Shaping a helical minibinder to a PAS fold-4 domain

The chemical problem at this site was one of covering a long, mixed surface. The target, a PAS fold-4 domain-containing protein from Halodesulfovibrio, presented aromatic and aliphatic side chains alongside serine hydroxyls, exposed backbone and charged residues. A binder had to bury the greasy parts without leaving polar groups stripped of water and short of partners. All structures here were computed, and each outcome is a forecast of how binding would change rather than a measurement.

The target sequence was: MCRPLEALTHTATELGSAPLPTEIPKELELDALTMALVRSGEVFSRRMQNATERRSYFESLFKGMPGYVSVVDTSFTIVHANNAFMETFAIAEGRSCRHVCTREFPGGNCPVAKVFISKEPVVVTEEGIYPDGTAALWLVSVSPVFDSMGQLAAAIESRLDISEVVKADVTRLYGT

The starting binder, 69 residues long, was: MTILEEIIALQAQMVSKQNRLLRIMDKLDQDISDEEFLDLYRAARRTKREIKAYYAEIQRKTRQALRQA

Predicted structure:
Amino acid sequence: MCRPLEALTHTATELGSAPLPTEIPKELELDALTMALVRSGEVFSRRMQNATERRSYFESLFKGMPGYVSVVDTSFTIVHANNAFMETFAIAEGRSCRHVCTREFPGGNCPVAKVFISKEPVVVTEEGIYPDGTAALWLVSVSPVFDSMGQLAAAIESRLDISEVVKADVTRLYGT
Amino acid sequence: MTILEEIIALQAQMVSKQNRLLRIMDKLDQDISDEEFLDLYRAARRTKREIKAYYAEIQRKTRQALRQA
């Protein structure tokens, strides 16, 4: 039933392209169709390899950007994070952001939860602790992420350590 | 405007660029032509350079605050 079609599809995948003569005998027509089918298969293989390379390039750009960045879906799962975020908070993509965050979850104090409700950006400060016990004061910005249908799909969170700037302001104002 | 206020404004600009980079990545999940891919790649590299520039300026402002303390 499908064996002759499968043979032509398989042959086209495995053969390269060739120019067709002006007049083609029926046997050469089958060979030319076979060559066209192989050409299509080679193009498909190159497109798949290029797509992998395309994805790898953009993943590298995102992973290597400075700052602490994560993308959290509506289940509070980290779906993307840059290297600095994952290293600093000792967490991987696919984990719940609740394991990193000490925010109160009932009551809506979590800026990610607020963004999921309001669909508007939020900027807050948060006190935190690095894994080595050093205190941090985070400037946290959270923005909604919408899918191609315009539906809320995630939130992007960016954190900046402003501890040193705040300490410097205190020293300048009060002499220590 | 205080140095902290300048840093807050710089972070807002940097976050806008981080959002743009994410949206470029989402477009790569679509079936796009080689020409569209090259345009997106150039835009992504440009956007990352902008993010780095904002981050570097934030670091510079932080050092300025420390020197003035």
């Amino acid at each position: 039933m499908c064996r002759p079609l499968e043979a032509l599809t398989h042959t086209a995948t495995e053969l390269g392209s060739a120019p067709l003569p002006t007049e083609i005998p029926k046997e050469l027509e089958l060979d030319a169709l076979t060559m066209a089918l192989v050409r299509s298969g080679e193009v498909f293989s190159r497109r798949m390899q290029n797509a992998t390379e395309r994805r790898s390039y953009f993943e590298s750009l995102f992973k290597g950007m400075p700052g602490y960045v994560s993308v959290v879906d509506t289940s509070f799962t980290i779906v993307h994070a840059n290297n600095a975020f994952m290293e600093t908070f000792a967490i991987a993509e696919g984990r719940s952001c609740r394991h990193v965050c000490t925010r109160e979850f009932p009551g809506g104090n979590c800026p990610v939860a607020k963004v999921f409700i309001s669909k508007e950006p939020v900027v807050v400060t948060e006190e935190g602790i690095y894994p080595d016990g050093t205190a941090a004061l985070w400037l946290v910005s959270v923005s909604p992420v919408f899918d191609s249908m315009g539906q809320l799909a995630a939130a992007i969170e960016s954190r900046l350590d402003i501890s040193e700037v705040v300490k410097a302001d205190v020293t300048r104002l009060y002499g220590t | 405007m205080t140095i902290l206020e300048e840093i807050i404004a710089l972070q807002a600009q940097m976050v806008s660029k981080q959002n743009r980079l994410l949206r470029i990545m989402d477009k790569l999940d679509q079936d796009i032509s080689d020409e569209e891919f090259l345009d997106l790649y150039r835009a992504a590299r440009r956007t990352k350079r902008e993010i780095k520039a904002y981050y570097a300026e934030i670091q510079r402002k932080t050092r300025q605050a420390l020197r003035q303390a």

The binder's first helix ran from target I162 and V165, across the strands carrying L139 and S141, to F58. Its second helix came back past target Y57 and P66 toward A168. A script chose the replacements, and each variant was built on and compared with the current lead, initially this starting design.

M25L with D26L was predicted to strengthen binding. Binder M25 had rested against target F58 alone, whereas L25 also reached L61 and F62. D26 had no steady partner, and L26 only grazed target V145. A branched leucine plausibly fitted this hydrophobic patch better than a flexible methionine, and removing a carboxylate nearby may have helped too, though the two effects were not separated. This variant became the current lead, and both leucines were carried forward.

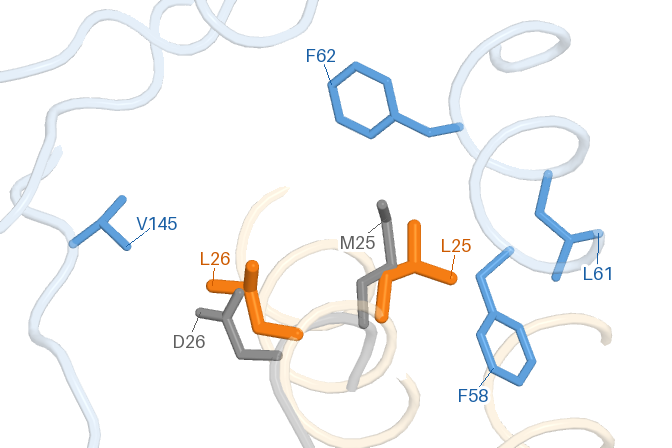
M25L and D26L beside target F58, L61, F62 and V145, with old side chains in gray, new ones in orange and target residues in blue. Dashes in these pictures mark polar contacts in a single prediction; the text follows the consensus of the predictions, so the two can differ.

L4I with D29E was predicted to be neutral. Binder I4 kept leucine's contacts with target I162 and V165 but lost V166. At binder position 29, aspartate had only brushed target R55, while the longer glutamate lay against F58. A small loss may have offset a small gain, or neither may have mattered, and the lead was unchanged.

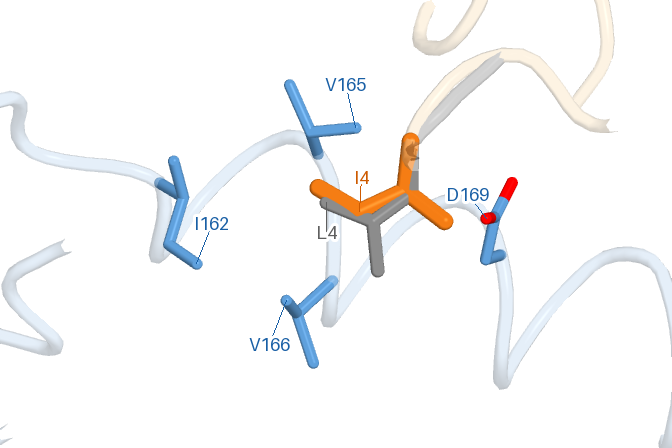
L4I near target I162, V165, V166 and D169.

D29Q alone made no appreciable difference to predicted binding. Like glutamate, glutamine reached target F58, and the backbone of binder Q30 picked up a hydrogen bond to target R54. The charge at position 29 therefore seemed dispensable, but these new contacts brought no advantage and the replacement was not kept.

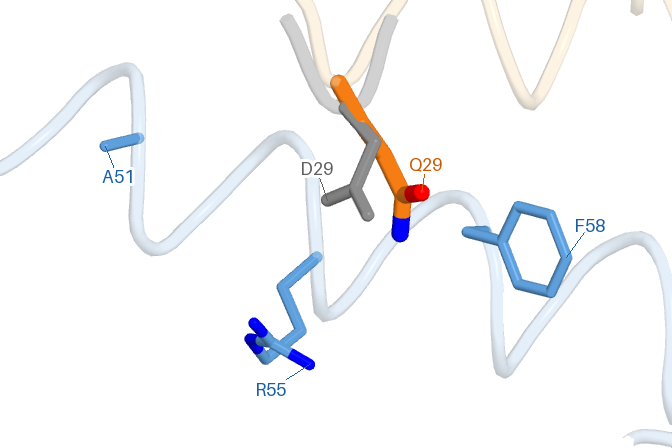
D29Q near target A51, R55 and F58.

For Q11G with F37M, the predicted effect was strongly negative. Binder Q11 had hydrogen-bonded to the backbone of target L139 and lain against L139 and L160, whereas glycine scarcely met L139. Binder position 37 left target R54 and F58 for target M48. The whole binder shifted, and target R54 lost both its salt bridge with binder D34 and its hydrogen bond to the backbone of binder I32. Glycine removes a side chain and favors a helix poorly, which could explain the damage, but its share was not isolated. The variant was discarded.

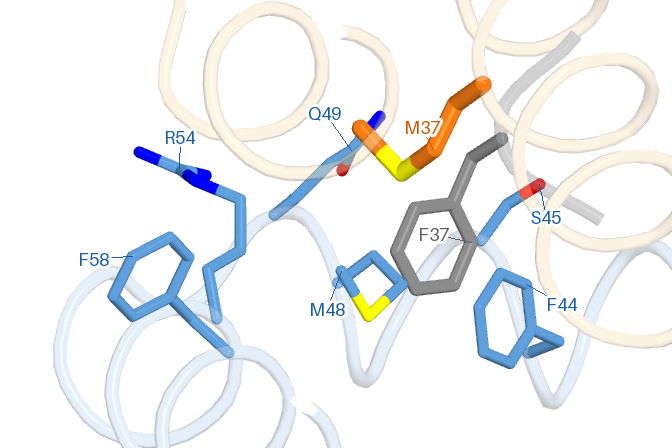
F37M with target F44, S45, M48, Q49, R54 and F58.

K52M left predicted binding about where it was. Lysine and methionine at this binder position both leaned on target P66. The hydrocarbon stretch of lysine presumably already supplied what the proline ring could use, so the lead kept K52.

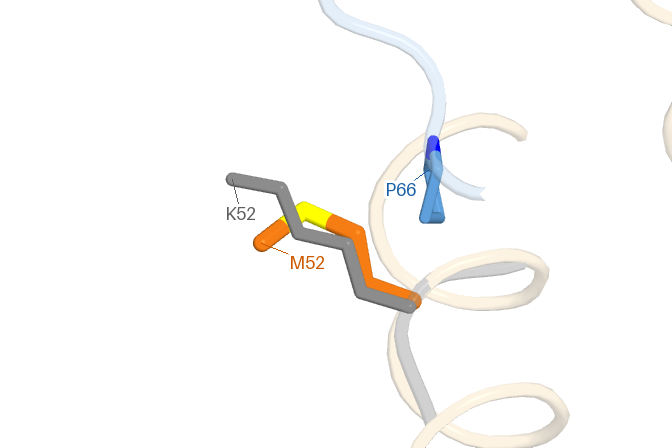
K52M beside target P66.

The variant carrying L22I and Y55S was predicted to bind more weakly. Binder L22 had sat among target F62, V71, V145 and I156, and isoleucine retained all but I156. Binder Y55 had covered target P66 and G67, while serine met only P66. Binder K52 also came away from that proline, and new hydrogen bonds from binder Q18 and N19 to the target backbone did not rescue the design. Losing a broad ring over the loop was one plausible cause and branching close to the backbone at position 22 another. Neither replacement was kept.

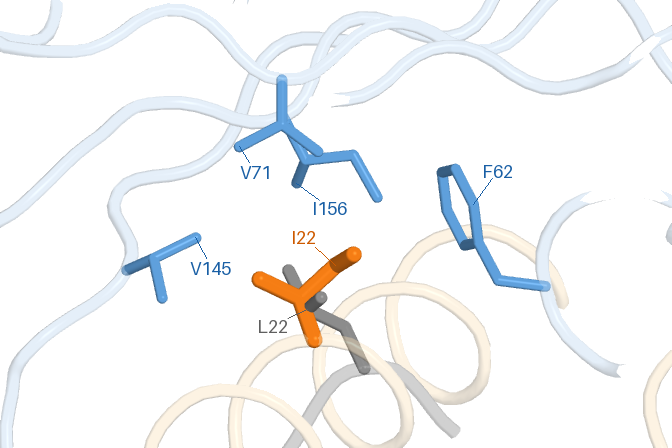
L22I among target F62, V71, V145 and I156.

D34Q with K48R came out neutral in the prediction. Binder D34 gave up its salt bridge with target R54, and the glutamine only skimmed target S45 and Q49. Binder R48 stayed on target L61 while exchanging G64 for M65. Salt bridges exposed to water often contribute little, and this one appeared expendable unless the arginine was compensating. The lead stood.

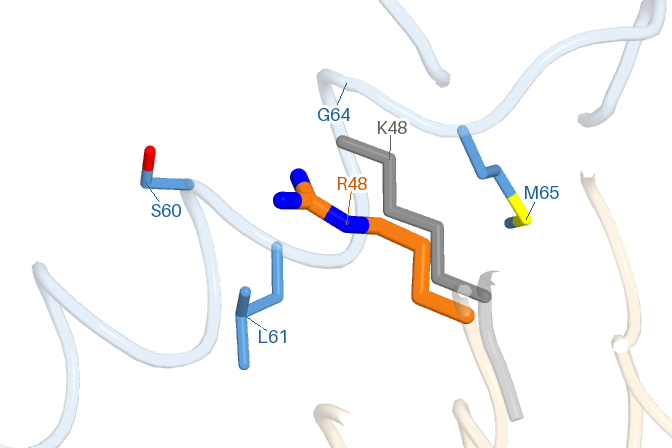
K48R near target S60, L61, G64 and M65.

With L22M, the predicted effect was negligible. Methionine kept target V71 and V145, reached H80, and let go of F62 and I156. Neighboring binder residues filled in, L21 on F62 and N19 on I156. The pocket apparently accepted another hydrophobic shape, and losing the direct contact with I156 was not necessarily costly. The lead retained leucine.

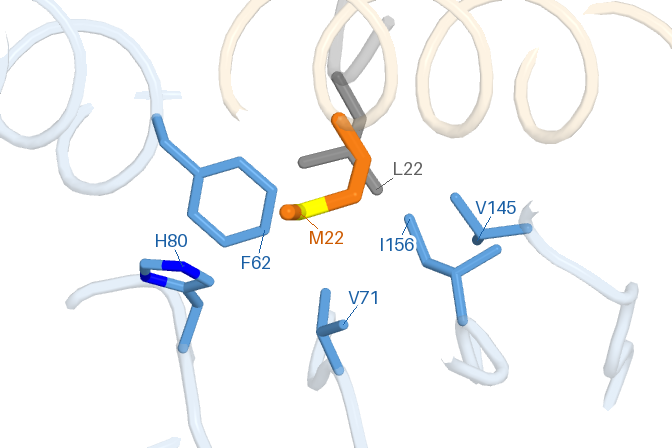
L22M among target F62, V71, H80, V145 and I156.

E35Y with A69L was also predicted to be neutral and was not adopted. Binder position 35 had no lasting target contact as either residue. At the binder's C-terminus, leucine touched the same target A168 and T171 as alanine had, so the added hydrophobic bulk seemed to find nothing new to cover.

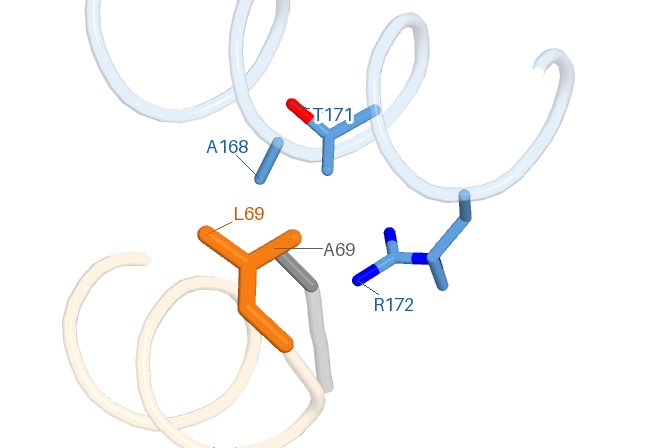
A69L near target A168, T171 and R172.

L4F with I7F was predicted to be deleterious. Binder F4 kept target I162 and V166 but lost V165, while F7 lay on V165 as isoleucine had. The rings thus gained no new partners. Rigid aromatics may have fitted this patch of small branched side chains less well than the aliphatic originals, although either replacement could have been responsible. Both were dropped.

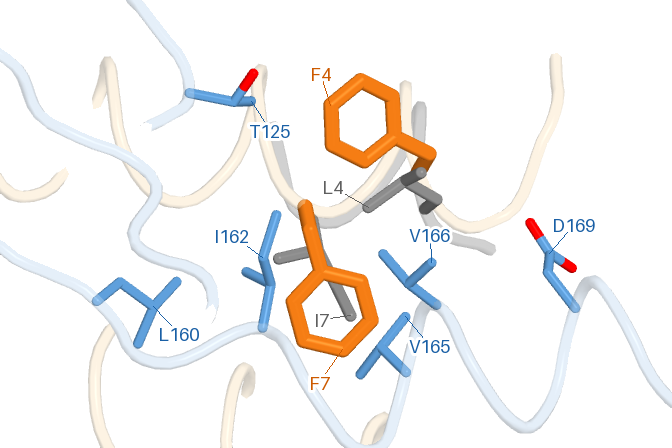
L4F and I7F near target L160, I162, V165 and V166.

I8N with A65M was predicted to weaken binding greatly. Binder I8 had been seated on target L139, which asparagine hardly reached, and binder L4 lost target I162. At binder position 65, alanine had been in faint contact with target V165 and A168, whereas methionine pressed against A168, D169 and R172. A polar amide is a poor cover for leucine, and a longer side chain against a partly charged helix face may have pushed the binder outward. The pair could not distinguish these explanations, and the lead stayed as it was.

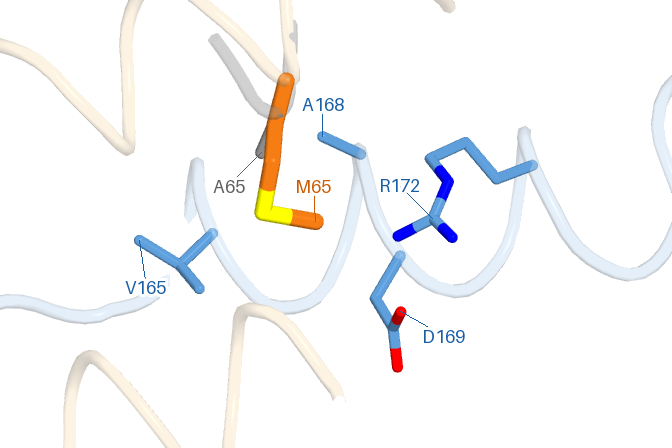
A65M near target V165, A168, D169 and R172.

For V15H, the predicted effect was positive. Binder V15 had touched only target S141. Histidine spread across target S141, V142, S143, I156 and S158, and hydrogen-bonded to S143 and S158. Nearby, binder Q18 gained a hydrogen bond to the backbone of target P66, while binder N19 traded its bond to S143 for contact with I156.

Because this replacement was made alone, the gain could be assigned to it. The likely reason was that an imidazole offers both a flat surface to lay on the strands and nitrogens to pair with serine hydroxyls, which valine cannot do. The variant became the current lead, now carrying H15, L25 and L26.

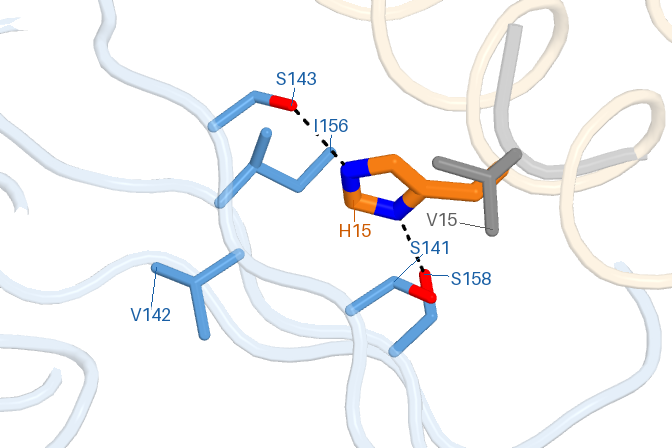
V15H over target S141, V142, S143, I156 and S158.

Q18A with F37Q was predicted to bind about as tightly as the new lead. Binder A18 still touched target M65 and V69, but lost glutamine's hydrogen bonds to S158 and the P66 backbone. Binder Q37 kept target R54 and lost Y57. New contacts elsewhere, including a salt bridge from binder D31 to target R47, may have compensated. Neither the amide at position 18 nor the ring at 37 looked essential, but the pair was not taken forward.

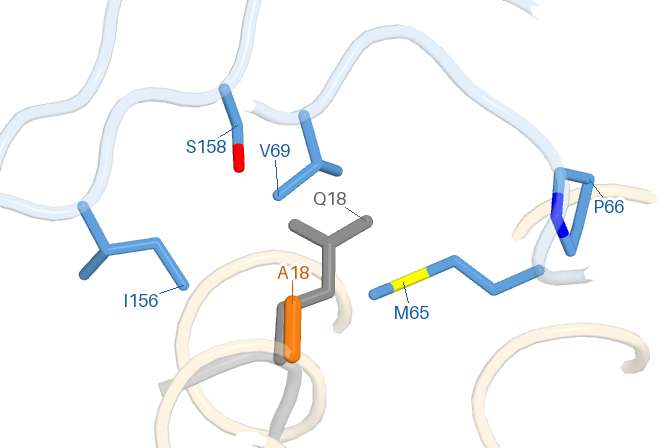
Q18A near target M65, P66, V69, I156 and S158.

D29F had a neutral predicted effect. Aspartate had been only marginally in touch with target F58 in this lead, and phenylalanine lay against both R55 and F58. Acidic, amide and aromatic side chains had now all reached F58 from binder position 29 without evident benefit, suggesting an exposed rim. D29 remained.

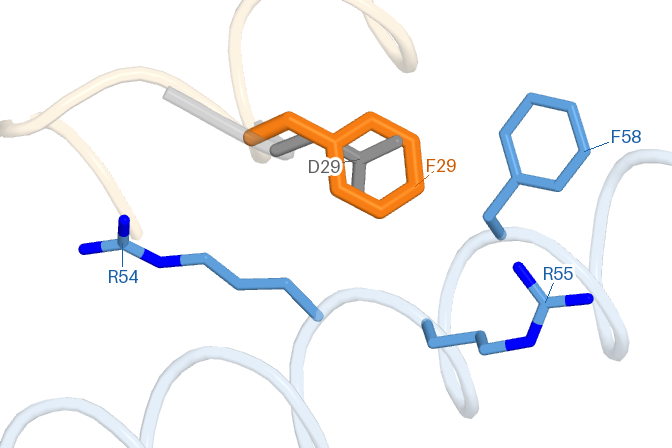
D29F near target R54, R55 and F58.

I7M neither strengthened nor weakened predicted binding, and it was not kept. Methionine met target V165 just as isoleucine had. A flexible nonpolar chain was apparently acceptable at this binder position, which left open whether F7 had contributed to the earlier loss.

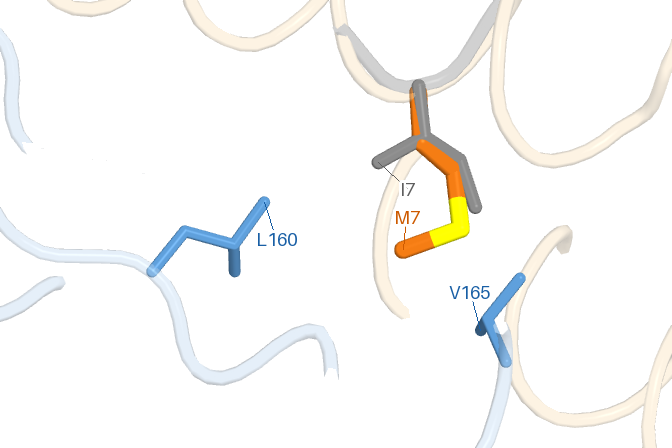
I7M near target L160 and V165.

F37L with I51L was predicted to be neutral, leaving the lead in place. Binder L37 held on to target R54 but not Y57, and binder L51 added target M65 to the existing contact with P66. Other contacts were reshuffled without net benefit. With glutamine and leucine both tolerated at position 37, Q11G became the likelier source of the large loss seen with F37M, although methionine itself was never tested alone.

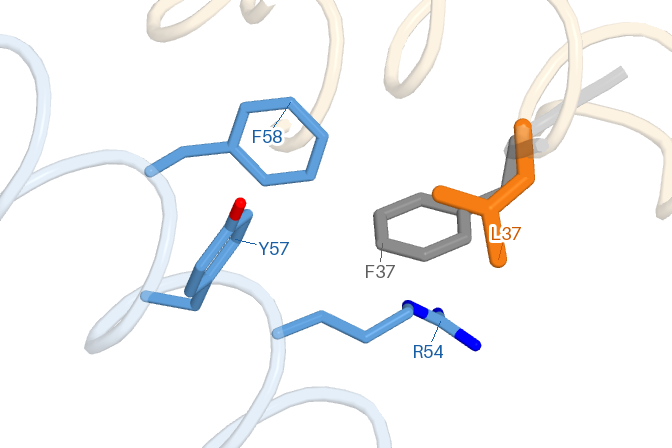
F37L near target R54, Y57 and F58.

S33D produced no meaningful predicted change and was left out. In the binder's connecting loop, serine and aspartate both stayed at the fringe of target R54. The added negative charge formed no salt bridge, probably because it was too peripheral.

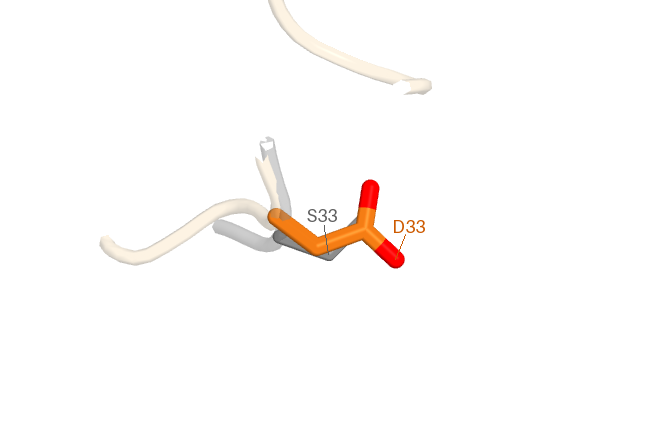
S33D, with no target residue near enough to be drawn.

The predicted effect of L22F with A69S was neutral, and the lead was retained. Binder F22 kept target F62, V71 and V145 and exchanged I156 for H80, while binder S69 preserved the contacts with target A168 and T171. The pocket seemed to have room for a ring without rewarding it, and the terminus appeared as indifferent to serine as to leucine.

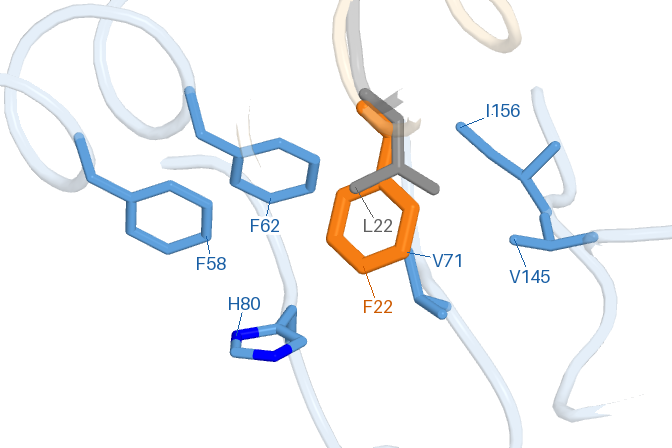
L22F among target F58, F62, V71, H80, V145 and I156.

The best design overall carried V15H, M25L and D26L. It was predicted to bind far more tightly than the starting design, with a confidently modelled interface.

Its sequence was: MTILEEIIALQAQMHSKQNRLLRILLKLDQDISDEEFLDLYRAARRTKREIKAYYAEIQRKTRQALRQA

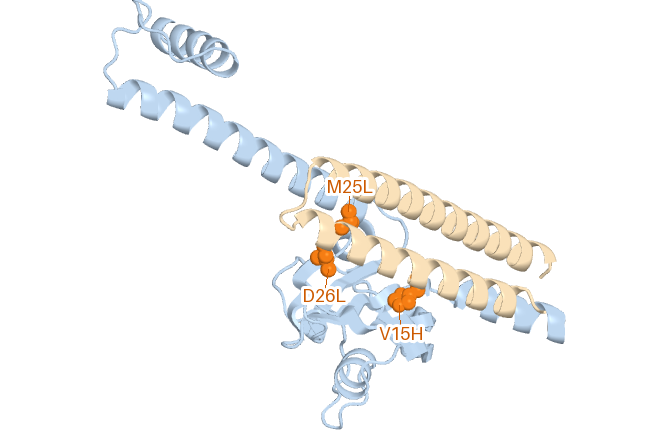
The final complex, with the target in pale blue, the binder in pale orange and side chains that differ from the start as orange spheres.

Taken together, the predictions favored a binder that matched each patch of this target with its own chemistry. The clearest preference was for histidine at binder position 15, where it could both cover the strands and hydrogen-bond to target S143 and S158. Leucine at binder 25, against target F58, L61 and F62, was favored as a pair with leucine at 26. Binder 22 suited a sizeable hydrophobe against target V71 and V145, with leucine, methionine and phenylalanine all tolerated.

On the less certain evidence of paired replacements, the predictions favored keeping aliphatic residues at binder 4, 7 and 8 over target I162, V165 and L139, glutamine at binder 11, tyrosine at binder 55 over the target's P66 loop, and a small residue at binder 65. The combinations to avoid were Q11G with F37M and I8N with A65M above all, followed by L4F with I7F and L22I with Y55S. Changes in bulk or charge at binder 29, 33, 34, 35, 52 and 69 brought no predicted gain, even when they added contacts.